# A nanobody against a mussel cystatin domain protein

The target is a cystatin domain-containing protein from the Mediterranean mussel, Mytilus galloprovincialis, and the binder is a nanobody of 126 residues.

Target sequence: MAFEPGAYMVERKCGAEEQQLVGSTQMKQAVQRARNGEDPGEMLALTYRSQVVNGFQYVVKVKTADNVFLLLKILQPPGTTRANAQFERLKVTDQIPIDF

Starting nanobody: DVQLVESGGGLVQAGGSLRVSCAASGRTSIVLAMGWFRQAPGKEREFVAAIKLSDDSTYYADSVKGRFTISRDSAKNTVYLQMNSLKPEDTAVYYCAASREYGRRPGTRPSEYDYWGQGTQVTVSS

Here is the predicted structure of the unmutated complex.
């Protein structure tokens, strides 16, 4: 499954790099389109998991401005930087972030 | 927190048509795809059709393609399954399902859907 934790590394607290990843205009626009036009506002990056499979794959848990929790699957293609990361999928989740 | 209610099932002769509906209520803003599955006696629940709510793109199982049409109204809280050229093998309980997941294509496995209706019986007589 695209969001199953079994193939990903341990869930970690997001820092500035993950916040920048989900805060880009491109990422916010992709999330808005996927949610049928619902503006996510400033998404707060909470926790993430990552996997090294043909580049980097991230599942980032965010909170939208209207308090919806999302899991975002983001792909960084091989031979590129995190700035080239691309939105792939999202899922609305009921899970509260892990306290660290 | 999302409720799905099917209606419109019934008995129809082979070659006939039937339209089933699914009304969604509750926290519908988190629903990103809706679809139909069916289950005949003694069989597993199988995918029939799905629609992505972001752009209304539609997807069908091979067994129903060309005969069934999934659609929704402009309010976006009700989906329909128009079933034409019905065959006895279409006899099943038809379930509406909703997913909180967005991807390139809606999932075709029941485990990829988070909310389910109670089902509506469709019986096609020969």

The site centres on a target strand running from Phe87 to Val92. Around it lie a helical stretch from Arg33 to Arg35 and the loop residues Phe3, Asn36 and Asp94. The starting nanobody meets the strand with Ile30 and Leu32 of CDR1 and with CDR3, where Arg100 and Tyr102 form backbone hydrogen bonds to target Val92 and Leu90.

Numbering is sequential along each chain and follows no antibody scheme. All structures and binding effects here are computed, and only experiments could confirm them. Each trial is made on, and compared with, the best design so far, which I call the template.

## CDR3 along the strand, with its CDR1 neighbours

Trial 1 changes Arg104 to Pro in CDR3, and with proline in place, predicted binding is stronger than for the starting design. The arginine only grazes target Arg89, and the proline lightly touches Glu88 and Arg89, so the contacts explain little. Proline may stiffen the loop in a useful shape, and it removes a positive charge from beside a target arginine. Pro104 enters the template.

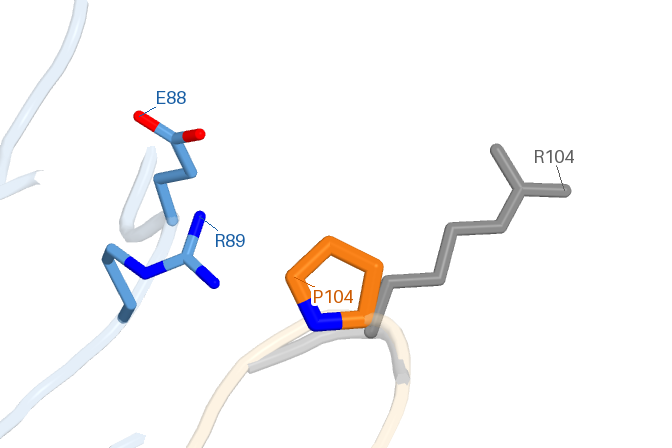
Arg104 to Pro beside target Glu88 and Arg89, with the old side chain in gray, the new one in orange and target residues in blue. In every panel, a dashed line is a polar contact in that particular model; the text goes by what most predictions agree on, which may be fewer bonds.

Trial 2 pairs Ser29 to Gly in CDR1 with Gly103 to Tyr in CDR3; think of this as a large downgrade to predicted binding. Ser29 brushes target Arg35 and Glu38, while glycine keeps only the touch on Arg35. At 103, the tyrosine rests against target Arg89, where glycine has just faint contact with it and Glu88. This trial alone cannot apportion the loss, and neither substitution is kept.

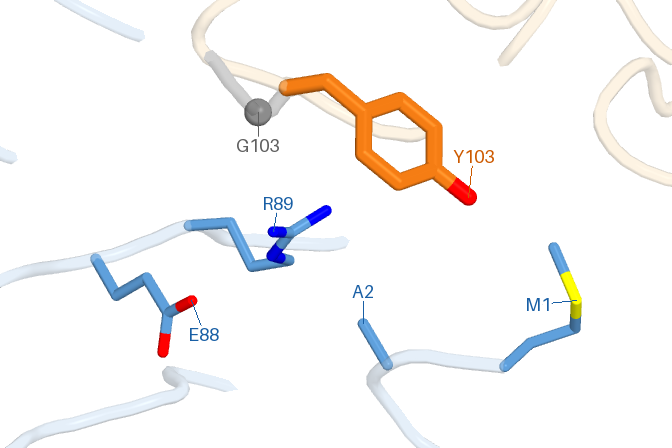
Gly103 to Tyr, with target Met1, Ala2, Glu88 and Arg89.

Trial 3 takes Gly103 to Tyr by itself, and it hurts predicted binding. The ring again lies against target Arg89, and binder Asp1 now sits near the like charge of target Asp94. A bulky residue here may shift how the nanobody sits. The loss is smaller than in trial 2, which suggests that Gly29 adds to the damage there. The template stands.

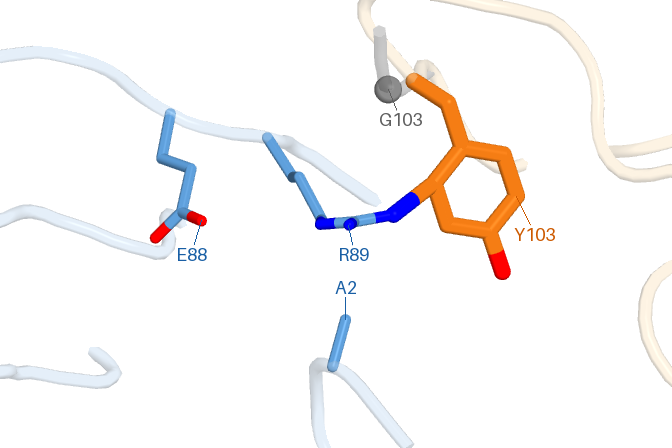
Gly103 to Tyr, with target Ala2, Glu88 and Arg89.

In trial 4, swap Tyr102 to Asn and the nanobody is predicted to bind much like the template. The tyrosine lies against target Ala34, Phe87 and Leu90, between helix and strand. Asparagine gives up the packing with Phe87 and Leu90, but stays against Ala34, hydrogen bonds to its backbone and preserves the main-chain bond to Leu90. Binder Pro104 also settles onto target Arg89. These gains plausibly offset the missing ring, and Tyr102 stays.

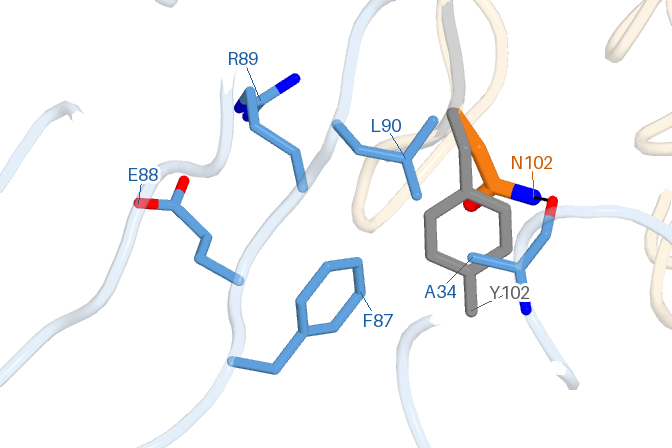
Tyr102 to Asn, with target Ala34 and the strand from Phe87 to Leu90.

Trial 5 combines Arg100 to Leu with Glu101 to Trp, and the expectation is far weaker binding. In the template, Arg100 forms a salt bridge with target Asp94 and hydrogen bonds to Val92, while Glu101 pairs with Arg89 and lies against Phe3 and Lys91. The variant cannot be placed reliably on the target. Hydrophobic side chains cannot make those salt bridges, a likely cause, though I cannot separate the two substitutions. Both are dropped.

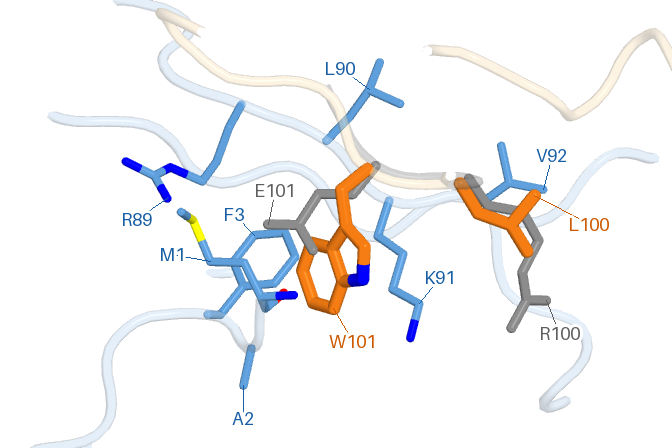
Arg100 to Leu and Glu101 to Trp, with target Met1 to Phe3 and Arg89 to Val92.

## Between helix and strand, and the CDR2 flank

Trial 6 changes Leu32 to Tyr in CDR1 and Gly103 to Ser in CDR3, and with both in place, modelled binding is stronger. Leucine touches target Arg35 and Leu90; tyrosine keeps both and reaches Val92, a span that suits a broad ring. Serine turns the faint contact with target Arg89 into closer packing, with little added bulk. Binder Arg100 also no longer sits near the like charge of target Lys91. Either substitution could be responsible, and both are carried forward.

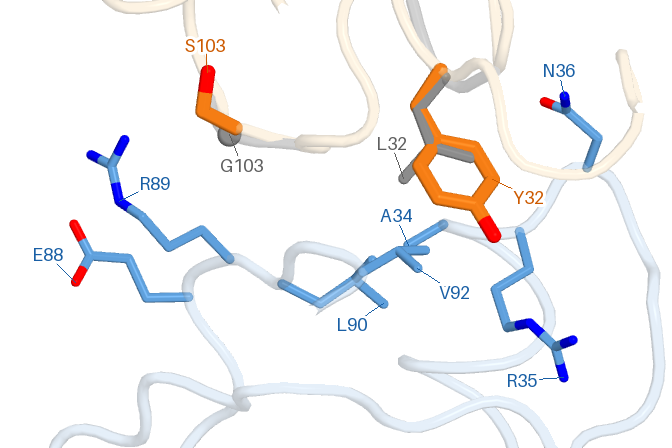
Leu32 to Tyr and Gly103 to Ser, with target Ala34, Arg35, Asn36, Glu88, Arg89, Leu90 and Val92.

Trial 7 is Lys52 to Arg in CDR2, which counts as an upgrade to predicted binding. Neither side chain makes lasting contact with the target, so the contacts do not explain the gain. An indirect effect on the neighbouring loops is possible. Arg52 joins the template.

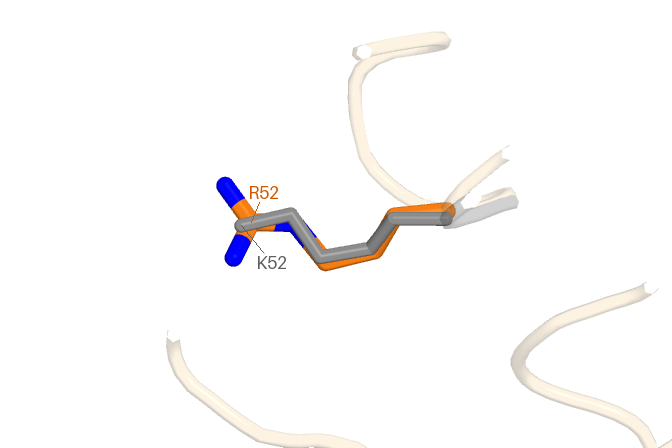
Lys52 to Arg, with no target residue near enough to be drawn.

Trial 8 brings us to Tyr32 to Arg with Pro104 to Leu, a pair that badly hurts predicted binding. In the current template, Tyr32 hydrogen bonds to target Arg35 in addition to its packing, and Pro104 rests on Arg89. No dependable complex emerges for the variant. Arginine at 32 would bring a positive charge to target Arg35 and a hydrophobic patch, and leucine would loosen the loop; either might be the trouble. The template is unchanged.

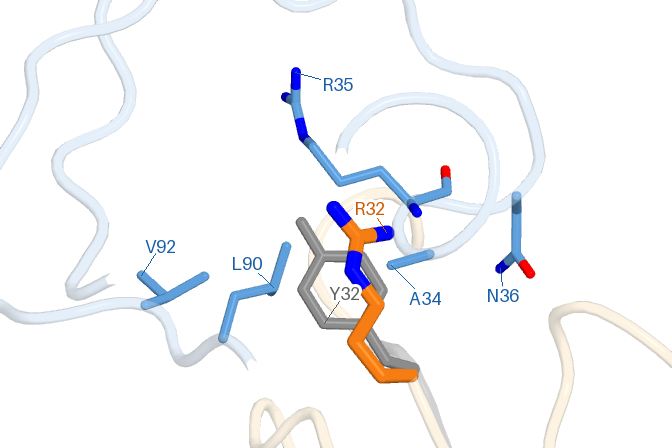
Tyr32 to Arg, with the variant laid onto the earlier design's pose beside target Ala34, Arg35, Asn36, Leu90 and Val92.

In trial 9, swap Tyr32 to Phe and Tyr102 to Glu, and the nanobody ends up a much weaker binder in the prediction. Phenylalanine keeps the packing at 32 but has no hydroxyl to bond with target Arg35. Glutamate keeps the backbone bond to Leu90 but loses Phe87, and it puts a charge against nonpolar Ala34 and Leu90. Binder Ser54 also slips off target Ala34. Since asparagine was tolerated at 102, I suspect the charge more than the missing ring, but the lost hydroxyl at 32 may matter too. Neither is kept.

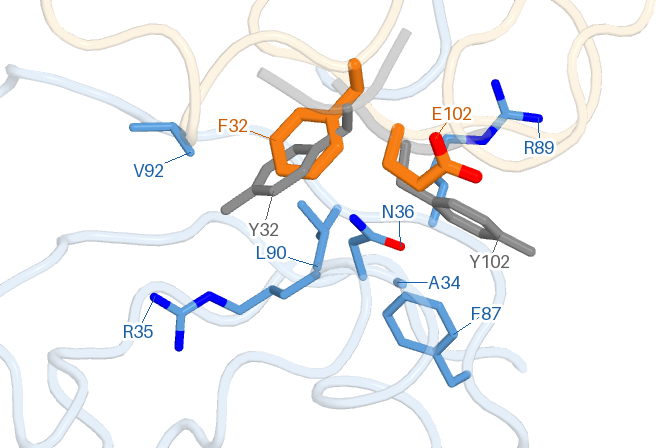
Tyr32 to Phe and Tyr102 to Glu, with target Ala34, Arg35, Asn36, Phe87, Arg89, Leu90 and Val92.

For trial 10, Ser54 to Gln in CDR2, the prediction is weaker binding. Serine sits against target Ala34 and has a backbone hydrogen bond with Asn36. Glutamine merely skims Arg33, Ala34 and Asn36, and the bond from binder Tyr32 to target Arg35 disappears. The longer side chain probably keeps CDR2 from nestling against the end of the helix. Ser54 stays.

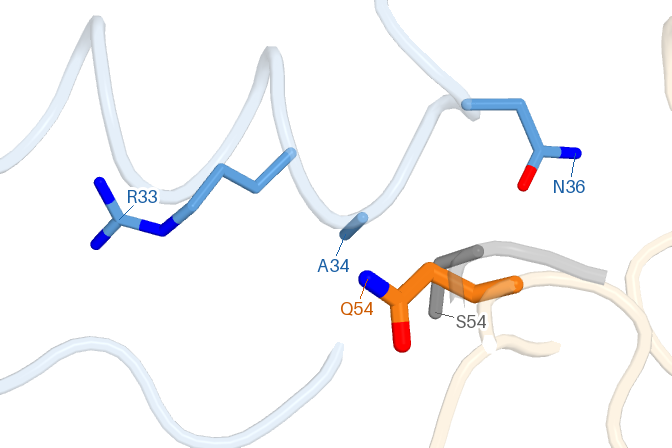
Ser54 to Gln, with target Arg33, Ala34 and Asn36.

Trial 11 joins Tyr32 to Phe with Glu101 to Asp, and with these in place, predicted binding is far weaker than for the template. The variant's position on the target is too uncertain to read contacts from. Both changes look conservative, yet one removes the hydroxyl available to target Arg35 and the other shortens the acid that reaches Arg89. Phenylalanine has not been tried alone, so its share is unknown. Both are discarded.

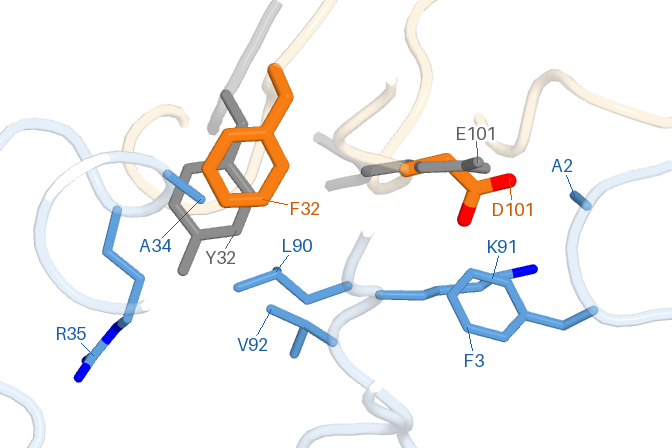
Tyr32 to Phe and Glu101 to Asp, with target Ala2, Phe3, Ala34, Arg35, Leu90, Lys91 and Val92.

## CDR1 over Leu90 and Val92

Trial 12 makes Ile30 to Glu in CDR1 and Pro104 to Ser in CDR3, which amounts to a steep downgrade in computed binding. Glutamate still touches target Val92, but offers a charged group to a surface better matched by isoleucine. Serine loses the proline's hold on target Arg89. The Tyr32 bond to target Arg35 and the Ser54 contact with target Ala34 also go. A new salt bridge from binder Asp114 to target Lys91 evidently does not compensate. The blame cannot be divided, and the template stands.

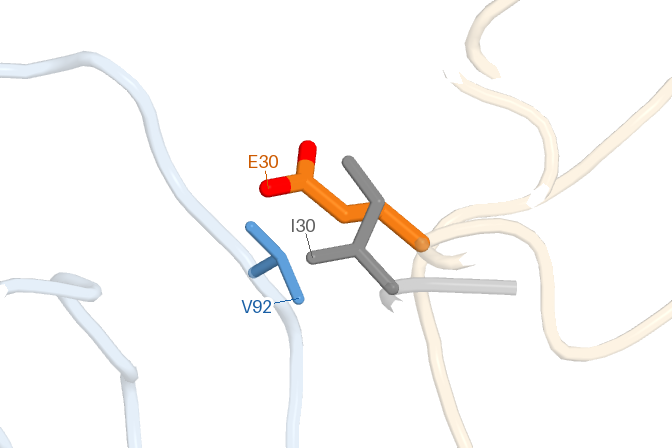
Ile30 to Glu, with target Val92.

Trial 13 concerns Tyr32 to Asn alone, and it sharply hurts predicted binding. Where tyrosine bonds to target Arg35 and covers Leu90 and Val92, asparagine has only glancing contact with these and Ala34. Binder Ser29 gains a backbone hydrogen bond with target Arg35, but binder Arg100 is back near target Lys91. Position 32 appears to need enough size and nonpolar surface to fill this space, so the tyrosine stays.

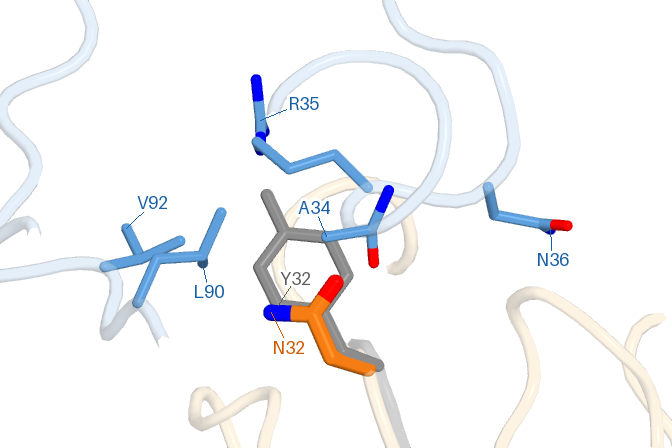
Tyr32 to Asn, with target Ala34, Arg35, Asn36, Leu90 and Val92.

## CDR2 by Asn36 and CDR3 by Arg89

In trial 14, swap Ser54 to Gln and Pro104 to Ile, and the result is a far weaker predicted binder. The template's contacts here are Ser54 with target Ala34 and Asn36, and Pro104 with Arg89; the variant has no trustworthy placement to compare. Gln54 alone costs less in trial 10, which suggests that replacing the proline adds to the loss. Neither is carried forward.

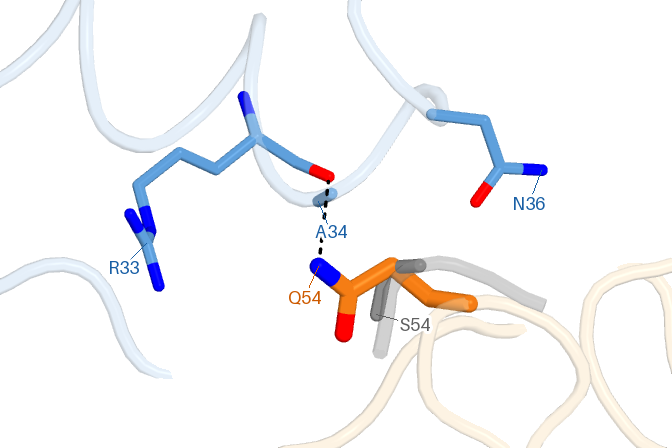
Ser54 to Gln, with target Arg33, Ala34 and Asn36.

For trial 15, Leu53 to Gly in CDR2, binding is expected to stay about the same. Leucine and glycine alike only brush target Asn36, and binder Tyr102 picks up contact with target Arg89. The leucine side chain seems to contribute little, but with no clear gain the template keeps it.

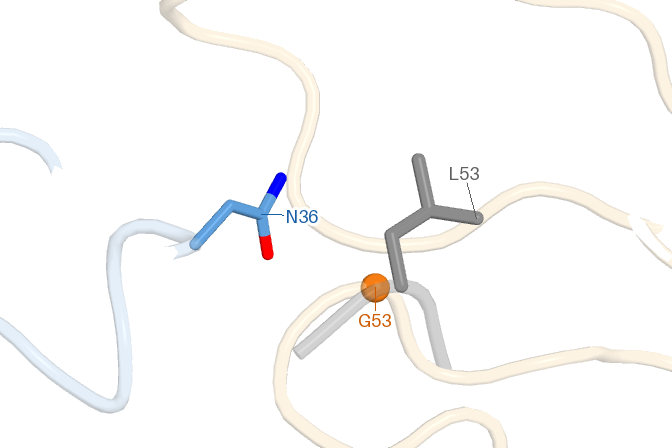
Leu53 to Gly, with target Asn36.

Trial 16 changes Tyr102 to Val, and with valine in place, predicted binding is much weaker. Tyrosine fills the space among target Ala34, Phe87 and Leu90, whereas the variant finds no convincing way to sit on the target. Size alone is an unlikely reason, given the tolerance of asparagine in an earlier template. Valine can neither reach as far as the ring nor supply asparagine's side-chain hydrogen bond, which may explain the difference. Tyr102 is retained.

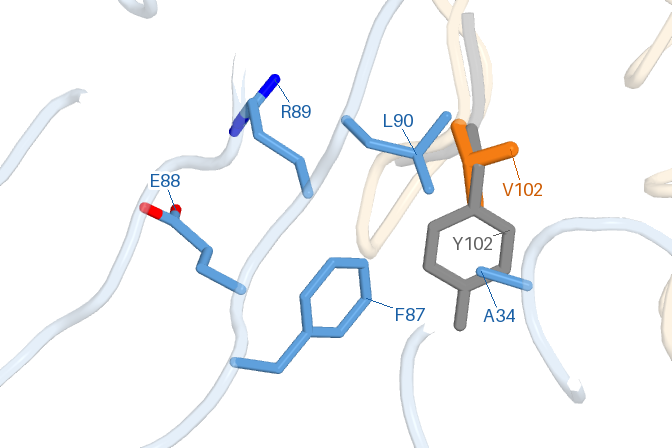
Tyr102 to Val, with target Ala34 and Phe87 to Leu90.

Trial 17 is Ser103 to Glu; think of it as a downgrade to modelled binding. Serine rests against target Arg89, and glutamate forms a salt bridge with it. That sounds attractive, but binder Glu101 already pairs with this arginine and target Glu88 is close by, so another acid may be poorly accommodated. Taken with the tyrosine result, this suggests that position 103 prefers a small residue. Ser103 stays.

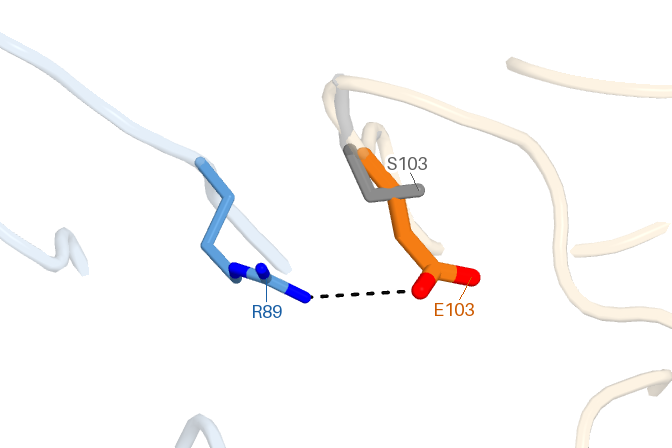
Ser103 to Glu, with target Arg89.

Trial 18 turns to Pro104 to Asn, which greatly hurts predicted binding. Proline lies against target Arg89, while asparagine only grazes Glu88, and binder Ser54 loses its packing with target Ala34. An effect that far away fits the idea that proline holds CDR3 in a shape that seats the whole nanobody. The substitution is not kept.

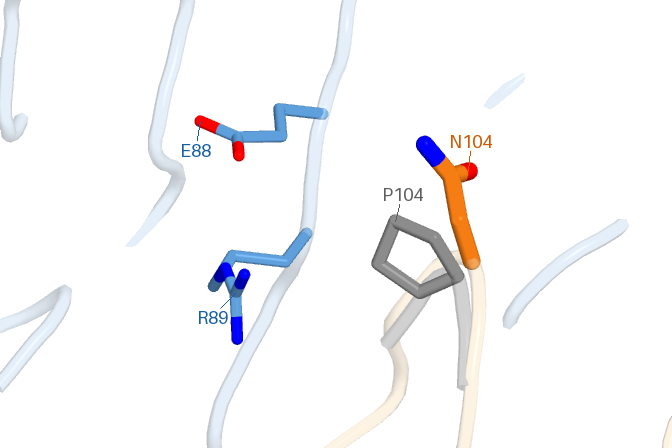
Pro104 to Asn, with target Glu88 and Arg89.

## The assembled interface

The best design overall is the one from trial 7, carrying Leu32 to Tyr, Lys52 to Arg, Gly103 to Ser and Arg104 to Pro. It is predicted to bind far better than the starting nanobody, and its interface is modelled with confidence.

Final nanobody: DVQLVESGGGLVQAGGSLRVSCAASGRTSIVYAMGWFRQAPGKEREFVAAIRLSDDSTYYADSVKGRFTISRDSAKNTVYLQMNSLKPEDTAVYYCAASREYSPRPGTRPSEYDYWGQGTQVTVSS

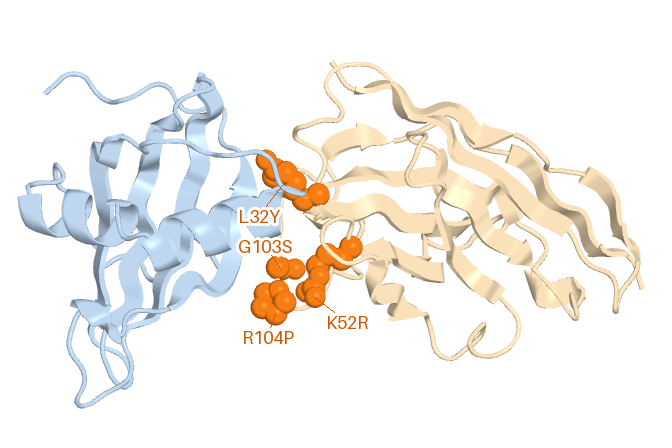
The final complex, with the target in pale blue, the binder in pale orange and the side chains that differ from the start as orange spheres.

## What this target wants from a binder

The predictions favor a CDR3 that runs along the target strand, with backbone hydrogen bonds from binder positions 100 and 102 to target Val92 and Leu90. Arg100 and Glu101 match the charges of target Asp94 and Arg89 and are best left in place, although they were changed only in pairs of substitutions. Position 102 does well with an aromatic ring against target Ala34, Phe87 and Leu90, or with asparagine bonding to the Ala34 backbone. After it, the preference is for a small residue at 103 and proline at 104, both against target Arg89.

In CDR1, the predictions favor tyrosine at 32, covering target Leu90 and Val92 and bonding to Arg35, with nonpolar Ile30 beside it on Val92. In CDR2 they favor a small serine at 54 against target Ala34 and Asn36, and arginine over lysine at 52, for reasons the contacts do not reveal. Position 53 tolerates losing its side chain.

The computed results argue against a small polar residue at 32, a longer side chain at 54, valine at 102, bulk or an extra acid at 103, and giving up the proline at 104. Less certainly, because the evidence comes from paired substitutions, they also discourage placing charges against the nonpolar surface of target Ala34, Leu90 and Val92.